The binder covered a patch on a bacterial heme-binding protein made up of a helical face, the strands beside it and a neighbouring loop rich in proline and aromatic residues. The binder itself was a 94-residue minibinder.

Target sequence: MAIEEPAFQVISRDAKIEIRQYTPFIVAQTYVDGDMDDAGNQGFRRIADFIFGNNQTPGSDTSNKIAMTAPVTMEPRDANATMKSANKWRVHFVMPKQYTMANIPKPKNNAVELAEVSEKYYAVLTYSGFNTLNRVQEKTTELMEWLKEKSITPKGTPQLSRYDPPWTLPMWRRNEIMIEISAPATN

Starting binder: DDEDELRVRPIDLYFKFYARLRDLAAIVARLRREPGVEFIVGWMGFGGDDDLDPDAEVYPNVFVRASRAAARRLKRELARIIAREVARAERARR

In silico complex, binder last:
Amino acid sequence: MAIEEPAFQVISRDAKIEIRQYTPFIVAQTYVDGDMDDAGNQGFRRIADFIFGNNQTPGSDTSNKIAMTAPVTMEPRDANATMKSANKWRVHFVMPKQYTMANIPKPKNNAVELAEVSEKYYAVLTYSGFNTLNRVQEKTTELMEWLKEKSITPKGTPQLSRYDPPWTLPMWRRNEIMIEISAPATN
Amino acid sequence: DDEDELRVRPIDLYFKFYARLRDLAAIVARLRREPGVEFIVGWMGFGGDDDLDPDAEVYPNVFVRASRAAARRLKRELARIIAREVARAERARR
Repeated sequence: MAIEEPAFQVISRDAKIEIRQYTPFIVAQTYVDGDMDDAGNQGFRRIADFIFGNNQTPGSDTSNKIAMTAPVTMEPRDANATMKSANKWRVHFVMPKQYTMANIPKPKNNAVELAEVSEKYYAVLTYSGFNTLNRVQEKTTELMEWLKEKSITPKGTPQLSRYDPPWTLPMWRRNEIMIEISAPATN
Repeated sequence: DDEDELRVRPIDLYFKFYARLRDLAAIVARLRREPGVEFIVGWMGFGGDDDLDPDAEVYPNVFVRASRAAARRLKRELARIIAREVARAERARR
């Protein structure tokens, strides 16, 4: 029953915030215009449609179901936008580790694309509960302030990862704000 | 027409419904038991100010992969199924 997640090592932990090293993975992603609600709903539907069978296996006319993984991730694409103000989004699912770019079923919907993500380091703040826009922004600010206190310069924009379906009680949900950082200095 | 069939097949049913947060799990469990349903996933937006309130009404997006017959049956009977599960859940909480 466990849902697959992308592999990582925890480099350090400070309460709810971890520095993680993620190994490479493949994502299915789509770019959506609109506010966070519109982009989340449309992006989720597009990629869910792809993994449920709107795809074509390489070298075949058949389609395949791709297993659902966690998390579903949203990243604003507007320059200088916040989670609340962004009007352009990238939504992505991580593909199961069994796939390579050569063997993964290809999306039939041109709005869905596959991409390889190289090894990356993230600062990650984990929290539970409802995700109102205000709360997502508050948690984003909390992570960004923590990075400033630690003199860690972020690379790019924060992203929201949601690990649970709507029928998980809010107190048991896992939500994460994540932002890429440079590899921590070695000793 | 081939494109029309391909567009229909990957997500056999998509719908939204109002329910109390505390009833969602039971409703989804009942839908999963419907013959011909393969799996169900869902997504919910960022609305709702009632943090941790099990009585808060929510409006999830539900996506179902199922046989064509099961999808058609659910489309016809969804409201009845939901009402029955809500009634059952209310009796259990008395």

Every structure, and every gain, loss or tie described here, came from computation rather than measurement. All substitutions were in the binder.

## Design 1

The predicted outlook for R32Q + F46R was strongly negative. Binder R32 had only grazed target W167, whereas F46 had reached from a loop into a largely hydrophobic pocket lined by target M36, M74, L133, V136 and L160. The variant could not be placed reliably. A charge in that pocket, beside target R162, was the likelier problem.

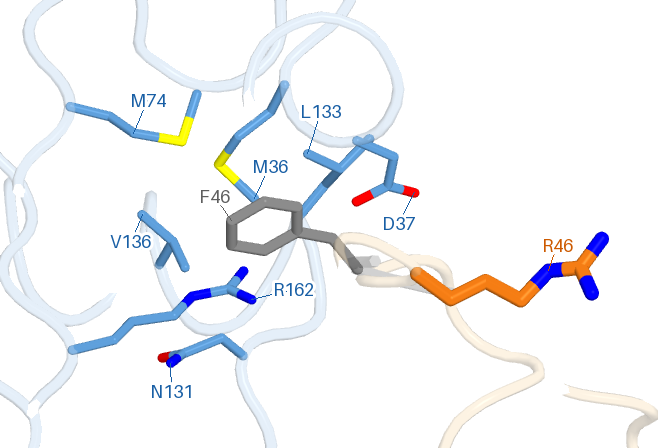
F46R amid target M36, M74, L133 and R162, with the old side chain gray, the new one orange and target residues blue, as in all close-ups. Throughout, dashed lines are the polar contacts of just the one model drawn; the description keeps to bonds found in a majority of the models.

## Design 2

Following W43R + D50G, the modelled complex was far less stable, with no dependable pose. Binder W43, on the second strand, had lain against target G40, F44, V72, M74 and R162 and hydrogen-bonded to target N41. Arginine probably suited this mostly nonpolar site poorly. Binder D50 had merely brushed target F130.

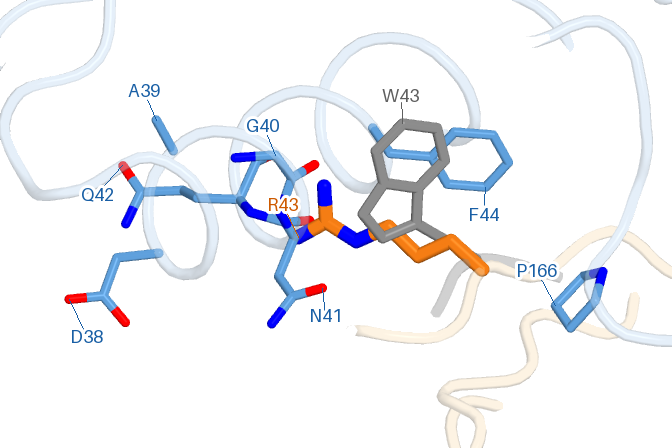
W43R laid onto the earlier pose, near target G40, N41 and F44.

## Design 3

G42I + W43Q hurt predicted binding badly, and the binder's position became uncertain. Glutamine removed the broad indole, while isoleucine added bulk where the strand ran close to target F44, P166 and W167. Either could have been responsible.

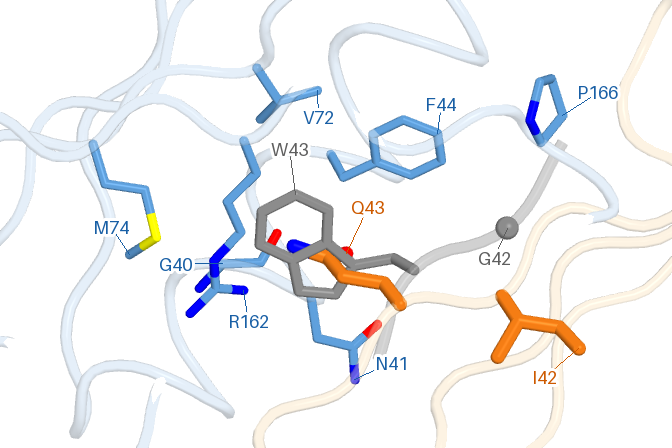
W43Q and G42I with target F44, V72, M74 and P166.

## Design 4

The binder bearing M44I + F63N was predicted to engage far less tightly than the best design so far, still the starting one. Binder M44 had touched target P166 and made a backbone hydrogen bond to target R162. Binder F63, on the third strand, had rested on target F44 and R45. No trustworthy pose remained, perhaps because asparagine could not cover that helical surface.

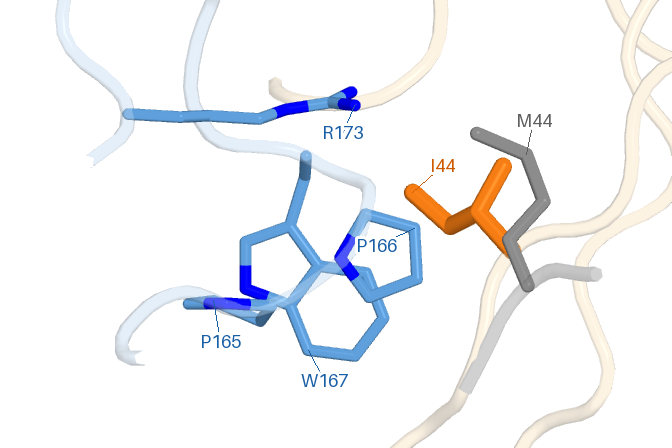
M44I laid onto the earlier pose, beside target P166, W167 and R173.

## Design 5

Predicted binding worsened with Y14F + F39H. Both new rings kept the old partners: target R45 for binder position 14, and target F52 and K65 for position 39. Elsewhere, binder P10 lost target G53 and N54, and binder L21 lost target F130. Histidine may have been too polar for F52, but the local contacts did not explain the decline.

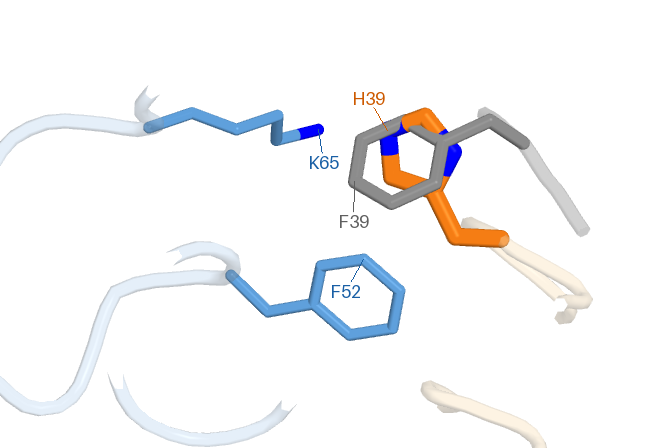
F39H beside target F52 and K65.

## Design 6

D51E + F63A was expected to weaken binding. In a binder loop, E51 traded the aspartate's contact with target F130 for a salt bridge to target R135. Binder A63 fell short of target F44 and R45, and the new ion pair apparently could not make up for the lost packing.

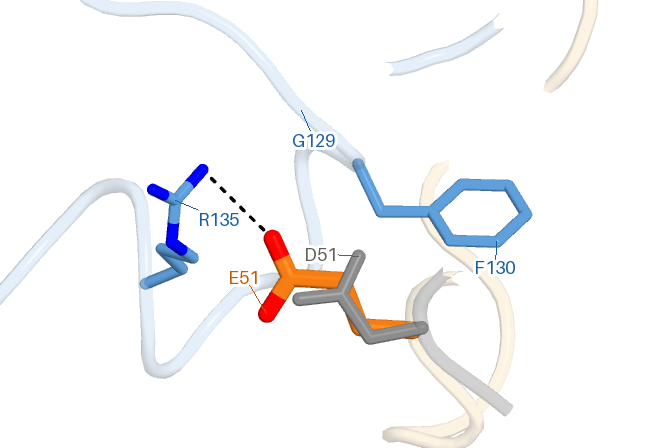
D51E with target F130 and R135.

## Design 7

The predicted outlook for L21Q + V41I was positive. On the binder's second helix, L21 had leaned on target F130 and P170. Glutamine kept P170 and added hydrogen bonds to target R173 and the backbone of target P166, plausibly satisfying polar groups that leucine could not. Binder I41, slightly larger than valine, stayed against target F44 and F52.

Binder F46 also gained a backbone hydrogen bond with target L133, although the bond from binder W43 to target N41 and some contacts of binder P10 and I11 disappeared. Neither substitution could be credited alone, and both were carried forward in the new best design so far.

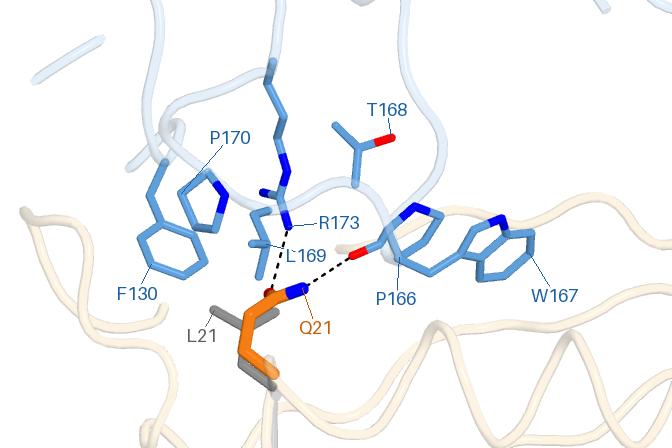
L21Q among target F130, P166, P170 and R173.

## Design 8

Following L52I + F63E, the computed complex was much less stable and had no well-defined pose. Binder L52, in a loop, had touched target G129 and P170. Its change was conservative, so I suspected the glutamate, which put a charge where a ring had met target F44, R45 and F52.

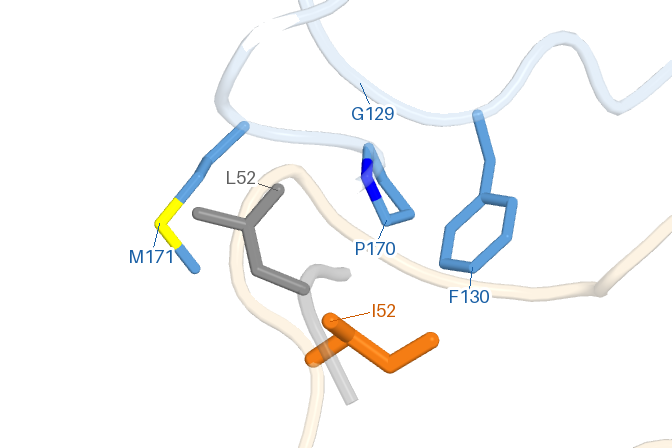
L52I near target G129, F130, P170 and M171.

## Design 9

L24V + P60M did considerable harm to predicted binding. Binder L24 had reached from the second helix to target P166 and W167, and the shorter valine held neither. Binder M60 kept the proline's contact with P166. Binder I40 also lost W167, and binder F63 lost target F44 and R45, suggesting that the loosening had spread.

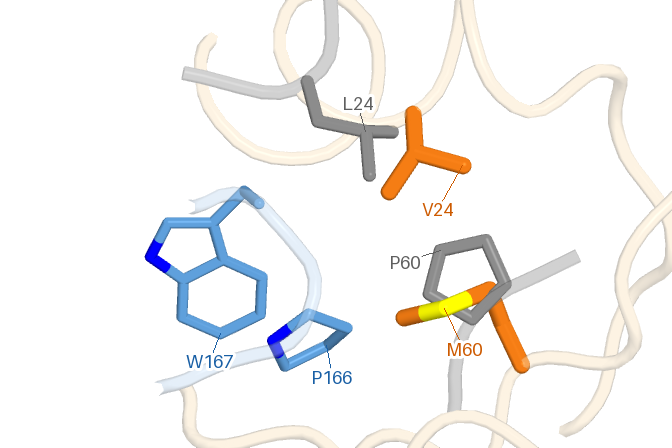
L24V and P60M beside target P166 and W167.

## Design 10

With L24R + E38W, the binder was predicted to hold far less tightly than the best design so far, and its placement was unreliable. Arginine put a long, charged side chain where leucine had fitted the rings of target P166 and W167. Tryptophan removed the carboxylate through which binder E38 had paired with target K65.

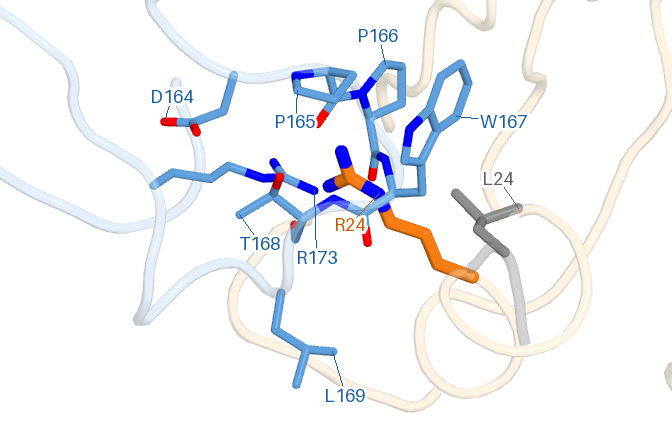
L24R laid onto the earlier pose, near target P166, W167 and R173.

## Design 11

Predicted binding fell sharply with I40T + F63W, leaving no credible pose. Threonine offered less nonpolar surface to target W167 than binder I40 had. Tryptophan kept position 63 aromatic but may have been too large for its place by target F44, R45 and F52.

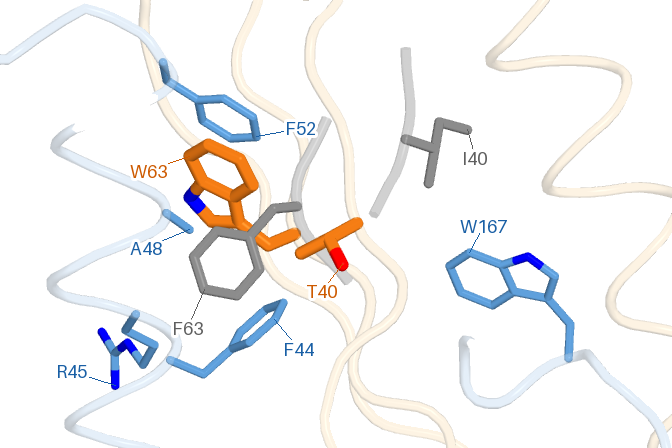
F63W and I40T laid onto the earlier pose, with target F44, R45, F52 and W167.

## Design 12

E3M + F39I was expected to leave binding about unchanged. Position 3, in the binder's first helix, made no lasting target contact either way. Binder I39 kept target F52 but lost K65, while binder F46 picked up target V136. A nonpolar side chain at 39 seemed sufficient without a ring. Neither substitution was kept.

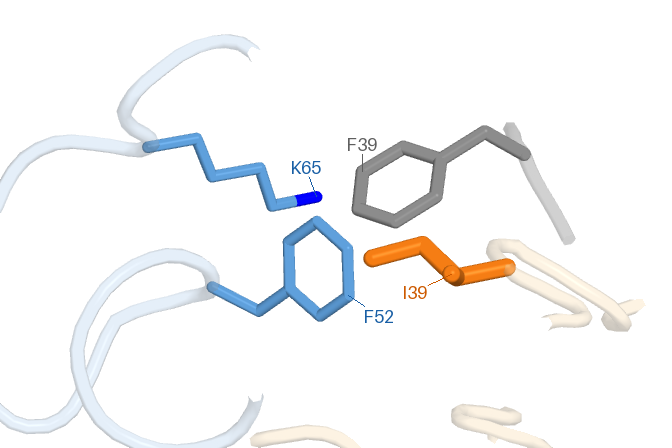
F39I beside target F52 and K65.

## Design 13

The computed outlook for V28A + G42N was very poor. Binder A28 still touched target W167, as valine had, but N42 pressed on target F44 and the pose shifted. Binder I40 moved from target W167 to F44 and F52, and binder F39 lost target F52 and K65. As with isoleucine earlier, there seemed to be little room for a side chain at 42.

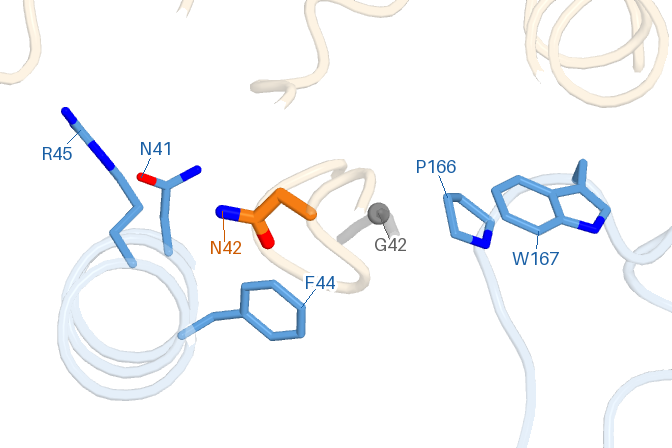
G42N with target F44, P166 and W167.

## Design 14

Following I40W + F46W, the modelled complex was far less stable, and no pose could be trusted. Both substitutions added bulk, at binder 40 against target W167 and at binder 46 in the pocket by target M36, L133 and L160. Crowding at either site was a reasonable explanation.

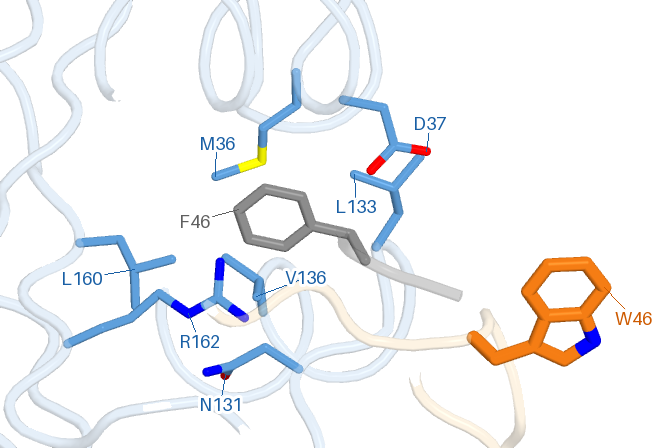
F46W laid onto the earlier pose, amid target M36, L133, L160 and R162.

## Design 15

P60A + F63L hurt predicted binding severely. Binder A60 still met target P166, but L63 gave up target F44, R45 and F52 and only skimmed A48. Binder W43 gained target R45 while losing G40 and V72, and binder I40 lost target W167. Hydrophobicity alone was apparently not enough at 63.

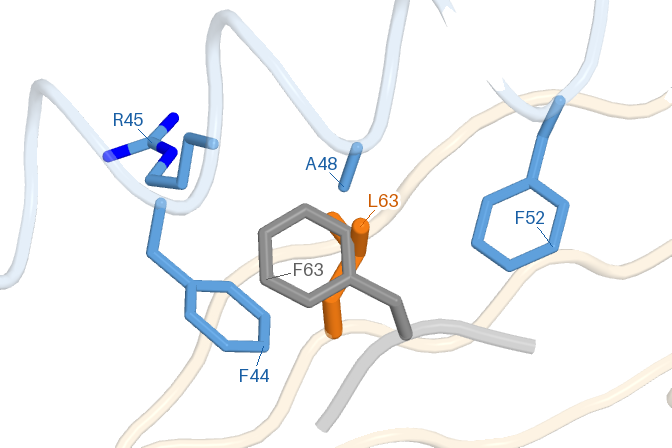
F63L with target F44, R45, A48 and F52.

## Design 16

The binder bearing I41F + W43F was predicted to engage much less tightly than the best design so far. Binder F41 kept target F44 but exchanged F52 for M68. Binder F43 stayed by target G40, F44 and R162 but no longer reached V72 or M74, suggesting that the site needed the full indole. Binder F39 also lost target K65, and binder F63 lost target F44.

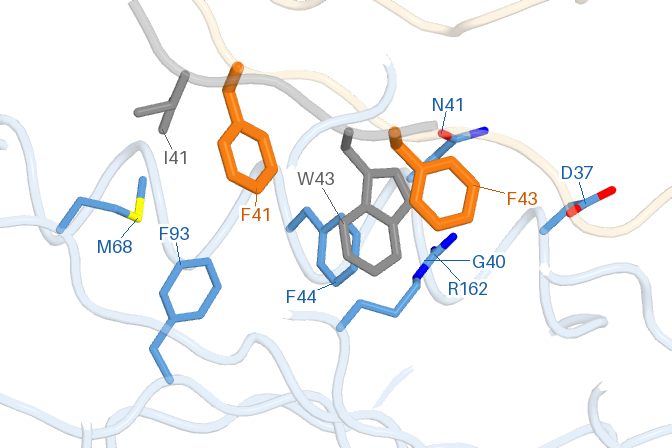
W43F and I41F with target G40, F44, M68 and R162.

## Design 17

Predicted binding improved with D12N + M44E. Binder D12, on the first strand, had scarcely met target F52, and asparagine made no persistent contact. Binder E44 preserved the backbone hydrogen bond to target R162 and the contact with P166, and added a salt bridge to target R173. That pairing probably drove the gain, although it was not tested alone and binder E38 lost its salt bridge to target K65. Both substitutions were kept.

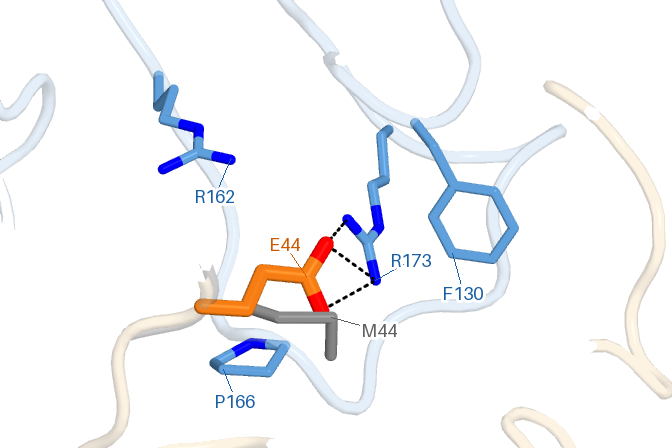
M44E with target R162, P166 and R173.

## What the target wants

The best design overall carried D12N + L21Q + V41I + M44E. It was predicted to bind far better than the starting binder, with a confidently modelled interface.

Final binder: DDEDELRVRPINLYFKFYARQRDLAAIVARLRREPGVEFIIGWEGFGGDDDLDPDAEVYPNVFVRASRAAARRLKRELARIIAREVARAERARR

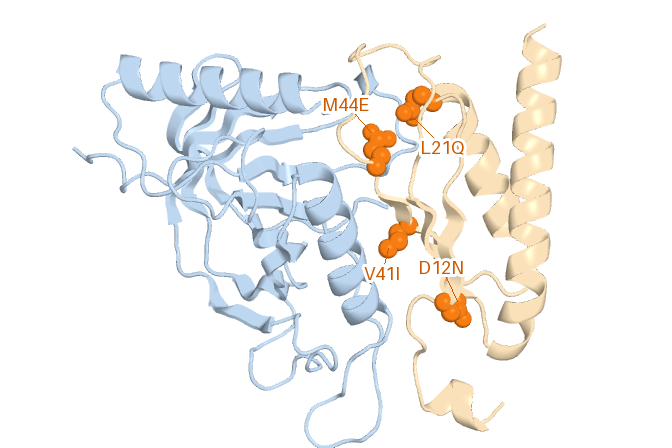
The final complex, with the target pale blue, the binder pale orange and side chains that differ from the start as orange spheres.

Substitutions always came in pairs, so preferences at single positions remained inferences. The predictions favored an aromatic core in the binder: F46 in the pocket by target M36, L133 and L160, W43 reaching target V72 and M74, and F63 on target F44 and R45. Every design that replaced one of these fared worse, even with another aromatic.

Around that core, they favored medium-sized aliphatic side chains, with binder L24 and I40 against target W167 and binder I41 against target F44 and F52. Binder position 39 accepted phenylalanine or isoleucine, and 42 was best left as glycine. Polar changes appeared to pay near target R173, where binder Q21 supplied hydrogen bonds and E44 a complementary charge. The predictions argued against putting charges in the aromatic sites, shortening the side chains that reached the target, or adding bulk where the fit was already close.